# Fitting a nanobody to a Clostridium helix-turn-helix protein

A tryptophan sits in a loop of the target, a helix-turn-helix domain-containing protein from Clostridium, just beyond a helix bearing acidic and polar side chains. The nanobody is modelled against this surface. All structures and binding effects described here are computed predictions, not laboratory measurements.

Target sequence: MKGLEYACELYNMQQKELAEKVGVSKQIVSGWIRDIRPIPKKYYDKLSEIFGGLDSKYFSNELTELDKLEIQMNKLDSEWIAEEYEEEAYDPVTGEYERDKNGNIIMIKRIATDRGQEQYYEMLKYEIDEAKLINRLRQTLAEIFYKAQLNENYIYGDELTEAYSILNLYELFIKILEKGGVSRNTLRNILTGISNYQKKDFDENNNNDLAVKITNIIKDEEDRLRKEAEYWLEMSKGMDDLFK

Starting nanobody: QVQLQESGGGLVQAGGSLRLSCAASGGTSFLPIMGWFRQAPGKEREFVAASKRLSGSTYYADSVRGRFTISRDNAKNTVYLEMNSLKPEDTAVYYCAAGLRGSSLVRYPELYEFWGQGTQVTVSS

A model of the two together, with the target as the first chain:
Amino acid sequence: MKGLEYACELYNMQQKELAEKVGVSKQIVSGWIRDIRPIPKKYYDKLSEIFGGLDSKYFSNELTELDKLEIQMNKLDSEWIAEEYEEEAYDPVTGEYERDKNGNIIMIKRIATDRGQEQYYEMLKYEIDEAKLINRLRQTLAEIFYKAQLNENYIYGDELTEAYSILNLYELFIKILEKGGVSRNTLRNILTGISNYQKKDFDENNNNDLAVKITNIIKDEEDRLRKEAEYWLEMSKGMDDLFK
Amino acid sequence: QVQLQESGGGLVQAGGSLRLSCAASGGTSFLPIMGWFRQAPGKEREFVAASKRLSGSTYYADSVRGRFTISRDNAKNTVYLEMNSLKPEDTAVYYCAAGLRGSSLVRYPELYEFWGQGTQVTVSS
Repeated sequence: MKGLEYACELYNMQQKELAEKVGVSKQIVSGWIRDIRPIPKKYYDKLSEIFGGLDSKYFSNELTELDKLEIQMNKLDSEWIAEEYEEEAYDPVTGEYERDKNGNIIMIKRIATDRGQEQYYEMLKYEIDEAKLINRLRQTLAEIFYKAQLNENYIYGDELTEAYSILNLYELFIKILEKGGVSRNTLRNILTGISNYQKKDFDENNNNDLAVKITNIIKDEEDRLRKEAEYWLEMSKGMDDLFK
Repeated sequence: QVQLQESGGGLVQAGGSLRLSCAASGGTSFLPIMGWFRQAPGKEREFVAASKRLSGSTYYADSVRGRFTISRDNAKNTVYLEMNSLKPEDTAVYYCAAGLRGSSLVRYPELYEFWGQGTQVTVSS
């Protein structure tokens, strides 16, 4: 679905209404939506204004599901209402209202937002973040297969093995999340330890922290694997020399 | 009360760069729009750039598009304006502004309820 068509559906805007707002015929708008001809750049600012300041990059392109969610977020953003209100300054430590030099209770200004808009925002934010994560997973796998295609449209066993290895790691992680039995805080600390190793962020001041312990375990294992690889490389050089 | 404090202004040679900051304080976790306006001597206050909180959408005046970048740190309630390839005509007092309403009309000063004191940017030729 093209972005202009989706924006019209989301805003409950008929093509006749859009044409009137832009200052063109309905036939011109229909042509834009049906992809008969491109939208001239001179209309981009007006279309953006009509649709809540939406970036013009969306109007002519086929939309992904992520694009649709981002357009919905833009609509929510353009319709967002925050209200300023005043309340009496209360000090919870003293249990008393704060007063100026004349004894009057000090008023402070606060900002309130609509709870329904907040809930909708949180839902959209979650869906957008999820879609981005899924897209990164797909891109990781696609890059592996694209490299294999550059080698004359064959997938070599090493690239295929790497692709399946990555896929199996994702499946394992999903199974861990589905099974449960490890607290989310514990799991987060384990993953933090992995991330800290990758960044070479070794915090020696908190030796009882689970994340630090995990980082050190990973360091020791990777050091062991490196030494083993060096040993086998030296062994293979010696074997070659024997059979020359 | 919402208060806006600008920093980062100064004198720079043409072609140079500056980064402006604007921190919002006073219980302001939901400012739907923050942006920058500028006013040169004897001229009307002019829109420069704006950033919306929720979508992260950014808007630029045609005169600065491609040279200026607005960004926002929602955790610090701070908006930034990175100004590159500065020209003498960019010389102005730059004002931070914030509003309580989302709108497609981000270029209009009437959308913004809160204003900073301004910071001087001078670009020498």

Numbering is sequential along each chain, and residues are the nanobody's unless marked as the target's. Each round edits the best design so far, the incumbent, and is judged against it.

## Contacts across the binding loops

Round 1. What does K52N do to the strength of the complex?

Prediction: It weakens it. In CDR2, K52 hydrogen-bonds to the backbone of target G52 and lies against target D77. The variant cannot be placed reliably, but a shorter, uncharged asparagine plausibly loses both reach and attraction to this acidic patch.

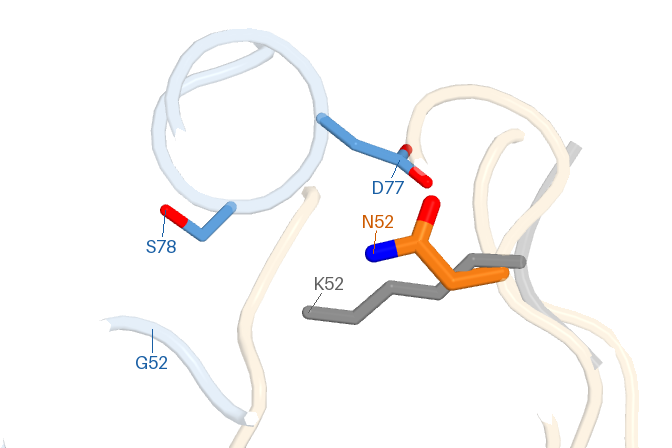
K52N laid onto the incumbent's pose near target G52, D77 and S78, with the old side chain gray, the new one orange and target residues blue. In every panel, a dashed line is a polar contact in that particular model; a bond that most other predictions lack is treated as absent in the text.

Round 2. What is the binding consequence of F114P?

Prediction: Decline. F114 in CDR3 rests against target E84, and the variant has no dependable pose. Proline removes the aromatic surface and restricts the backbone, either of which could matter.

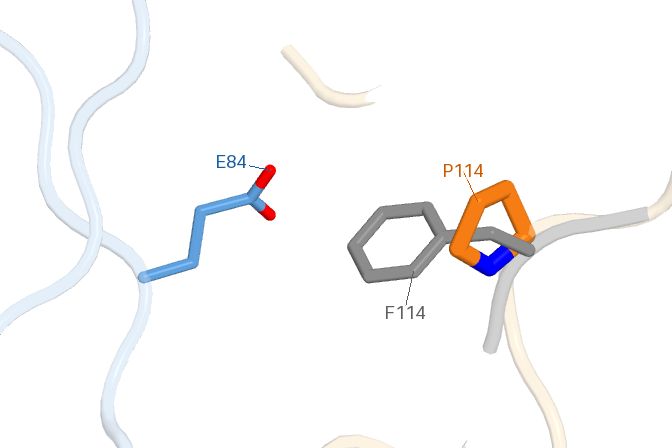
F114P overlaid on the incumbent's pose beside target E84.

Round 3. Verdict on G27T/F30P/L54F/L100T?

Prediction: Detrimental. G27 has no stable contact, but F30 in CDR1 meets target W80 and T113, and L54 in CDR2 meets target D77, W80 and Y121. L100 in CDR3 touches target A82 and I111 and pairs backbones with the former. The edits may disturb this largely hydrophobic packing, though the variant's placement is uncertain and no single edit can be blamed.

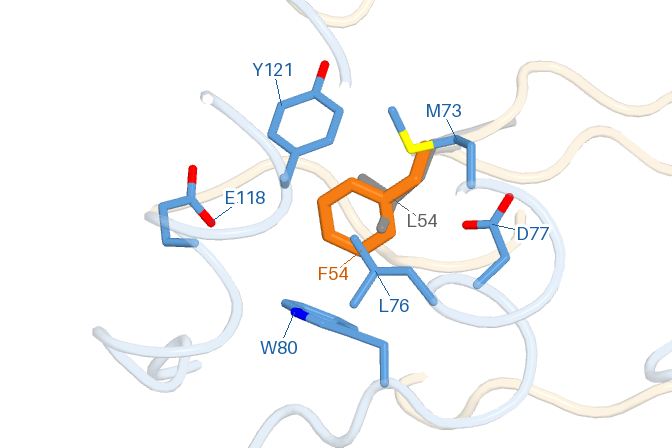
L54F among target M73, L76, D77, W80, E118 and Y121.

Round 4. Does K52L/Y59Q/L100I/G102N make the binder stick better to the target?

Prediction: No, it makes binding worse. Besides the contacts of K52 and L100, this puts at risk hydrogen bonds from Y59 to the backbone of target G53 and between the backbones of G102 and target W80. No trustworthy pose emerges to separate the effects, although a leucine side chain cannot supply lysine's hydrogen bond.

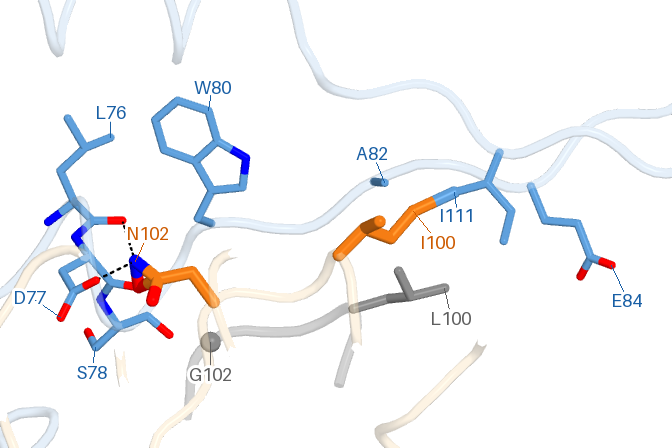
L100I and G102N with target L76, D77, S78, W80, A82, E84 and I111.

Round 5. How would you describe the impact of S103Y on binding?

Prediction: Negative, most likely. S103 in CDR3 only grazes target S78. Tyrosine may be too bulky here, but the variant's position is too uncertain to tell.

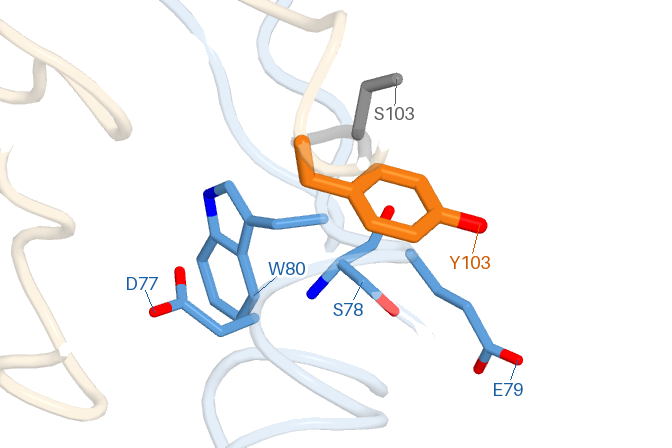
S103Y laid onto the incumbent's pose beside target D77, S78, E79 and W80.

## The target's tryptophan loop and its flanks

Round 6. What does L31V/S57Q/L100Y/F114H do to the strength of the complex?

Prediction: It weakens it, and the starting design remains the incumbent. L31 has no lasting contact and S57 only brushes target N74. L100 and F114 cover target A82, I111 and E84, making their replacement a plausible cause, though there is no reliable pose to check.

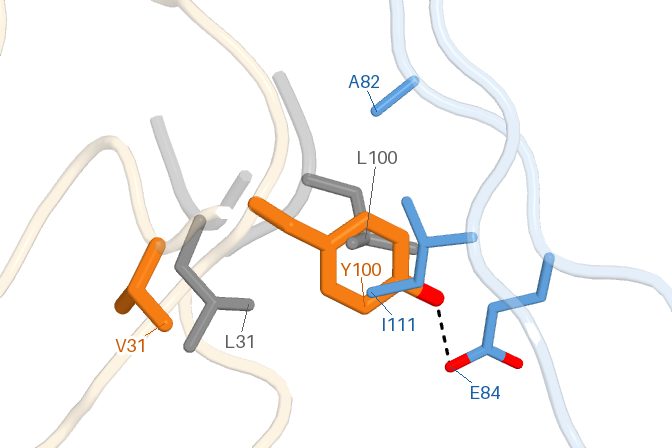
L100Y and L31V with target A82, E84 and I111.

Round 7. Which word sums up the binding consequence of P32I?

Prediction: Improvement, and a large one, so P32I is carried forward. In CDR1, proline touches target A82, whereas isoleucine leans on target W80. L54 gains contact with target M73 and a backbone hydrogen bond to target D77, and S55 reaches target N74. L100 loses its packing and backbone bond with target A82. Isoleucine's branched hydrocarbon probably suits the tryptophan ring and lets CDR2 settle against the helix.

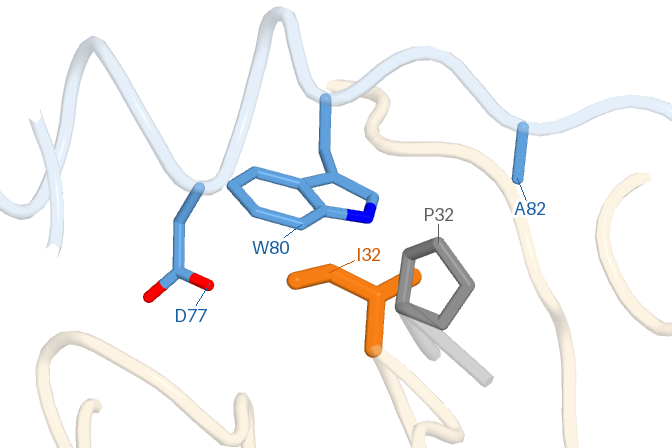
P32I beside target D77, W80 and A82.

Round 8. Verdict on T28D/S29F/K52R/L105K?

Prediction: Beneficial, and all four edits join the incumbent. Contact with target I111 passes from position 28 to F29. R52 keeps the bond to target G52 and the contact with target D77, while adding a hydrogen bond to target N74 and contact with target S78. Arginine's broad, hydrogen-donating tip appears suited to bridging these sites. K105 lies against target E49, as leucine does. The credit belongs to the set.

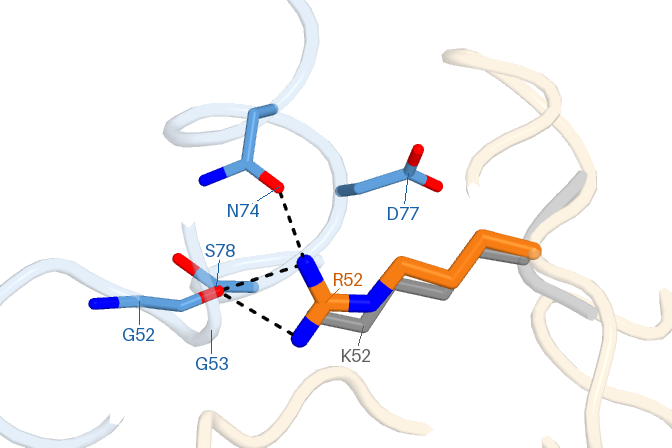
K52R among target G52, G53, N74, D77 and S78.

Round 9. In your view, does I32P/I33L/S103G/Y108P help the binder hold the target?

Prediction: No, it makes binding far worse. P32 still touches target W80, G103 keeps serine's backbone bond with target S78, and position 33 stays out of contact. P108 loses a faint touch on target E49. Elsewhere, S55 gains packing against target D77, but the hydrogen bonds from R52 to target N74 and L54 to target D77 disappear. Undoing P32I probably contributes, given round 7.

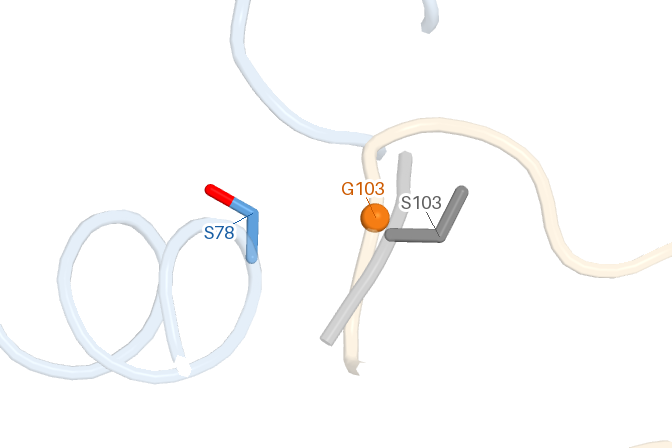
S103G next to target S78.

## CDR3 beside target E49

Round 10. How would you describe the impact of K105P on binding?

Prediction: Negligible, most likely, so the incumbent keeps K105. Proline gives up most of the contact with target E49, while S104 gains a hydrogen bond to the backbone of target G53. These shifts may cancel, or the lysine may simply contribute little.

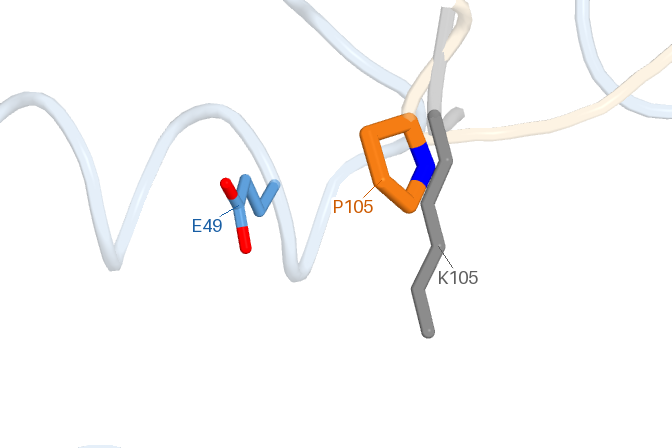
K105P next to target E49.

Round 11. What does S104D do to the strength of the complex?

Prediction: It weakens it. S104 hydrogen-bonds to the backbone of target E49 and nestles against target E49 and G52, while aspartate only skims them. K105 also loses contact with target E49, and R52 its bond to target N74. A likely reason is that aspartate lacks serine's hydrogen donor and brings negative charge near a glutamate.

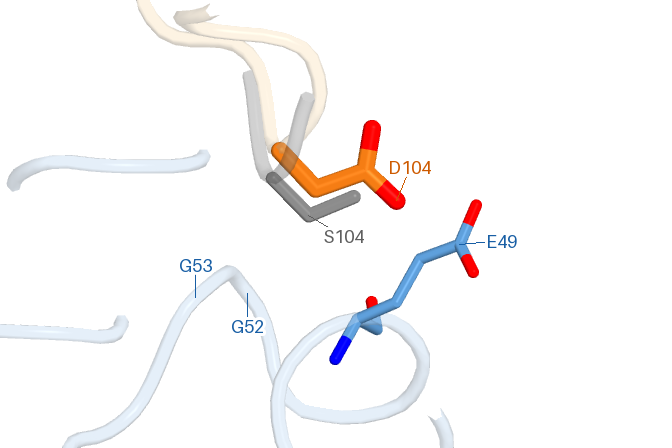
S104D beside target E49, G52 and G53.

## The hydrophobic surface around target W80

Round 12. What follows for binding from L54M/Y59I/L100I/S103G?

Prediction: Decline, and a steep one. M54 retains leucine's contacts with target M73, L76, D77, W80 and Y121, and G103 keeps its backbone bond. I100 even adds contact with target A82 and E84. However, I59 loses tyrosine's hydrogen bond to target G53, and R52 its bond to target N74. The extra packing apparently cannot offset these polar losses.

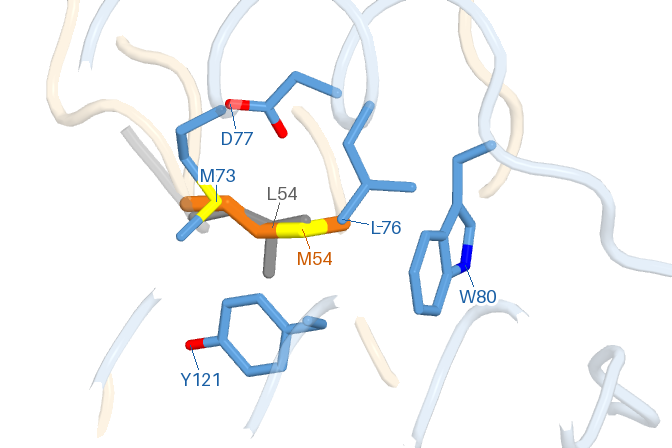
L54M among target M73, L76, D77, W80 and Y121.

Round 13. Verdict on F29A/R52Q/L54F/F114N?

Prediction: Strongly detrimental. Q52 still meets target D77 but lacks arginine's hydrogen bonds, F54 loses target L76, and N114 loses a slight contact with target E84. A29 still reaches target I111, and S57 gains a hydrogen bond to target N74. The result fits a preference for a long, basic residue at 52 without isolating it.

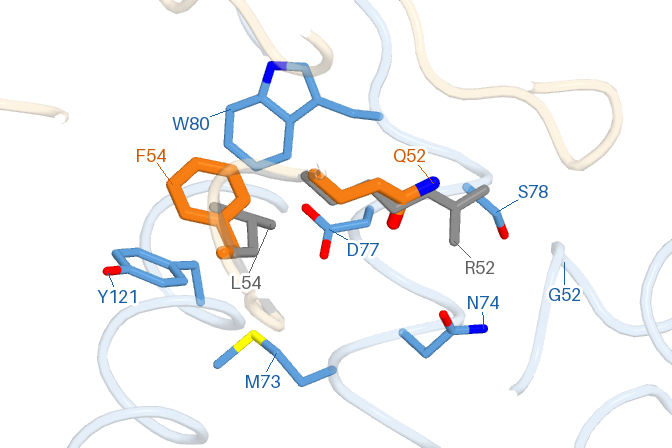
L54F and R52Q with target G52, M73, N74, D77, S78, W80 and Y121.

Round 14. Does F30R/I32L/G99S/L111Q make the binder stick better?

Prediction: No, it makes binding far worse. Positions 30 and 32 both let go of target W80, while 99 and 111 remain out of contact. L31 now meets that tryptophan, R53 bonds to the backbone of target D77, and R52 exchanges its bond to target N74 for a salt bridge with target D77. These new contacts seem poor substitutes for the old.

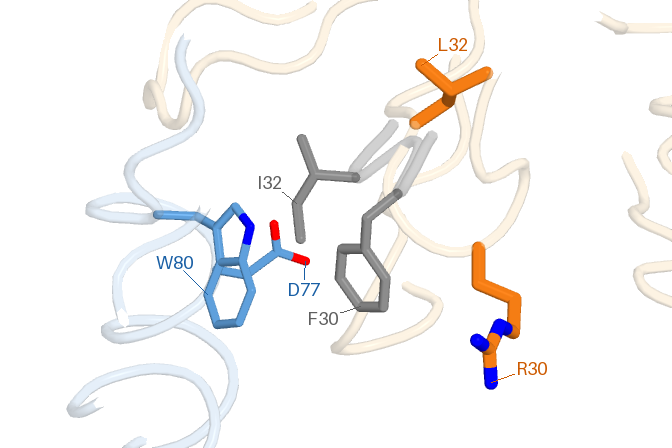
I32L and F30R with target D77 and W80.

## The whole interface

The best design is the round 8 incumbent, carrying T28D/S29F/P32I/K52R/L105K. It is predicted to bind far better than the start, with moderate confidence in its modelled interface.

Final nanobody: QVQLQESGGGLVQAGGSLRLSCAASGGDFFLIIMGWFRQAPGKEREFVAASRRLSGSTYYADSVRGRFTISRDNAKNTVYLEMNSLKPEDTAVYYCAAGLRGSSKVRYPELYEFWGQGTQVTVSS

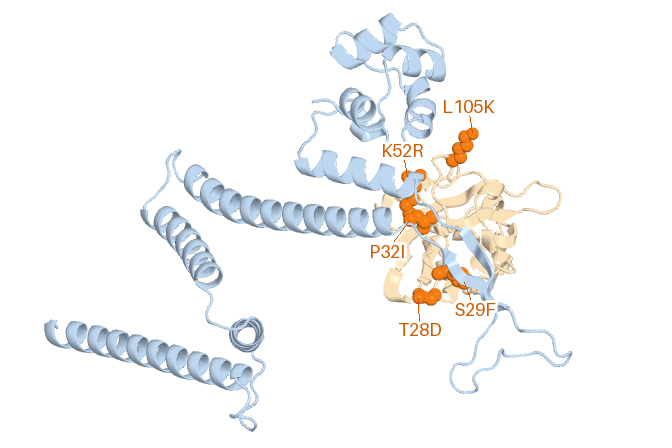
The final complex, with the target pale blue, the binder pale orange and side chains that differ from the start as orange spheres.

What does this target want from a binder?

The predictions favor hydrophobic side chains around target W80: F30, L54 and especially I32, the only gain traced to a single edit. F29 and L100 extend this packing to target I111.

They also favor a long, basic hydrogen donor at 52. Arginine's bond to target N74 is missing from every poorer variant after round 8, which suggests its importance without proving it. Hydroxyl-bearing S55, Y59 and S104 bond to target D77, G53 and E49 respectively, while small G102 and S103 pair backbones with target W80 and S78. Position 105 appears tolerant.

The predictions disfavor asparagine at 52, tyrosine at 103, aspartate at 104, and proline at 32 or 114, along with combinations that win new contacts at the expense of these hydrogen bonds or the packing around the target's tryptophan.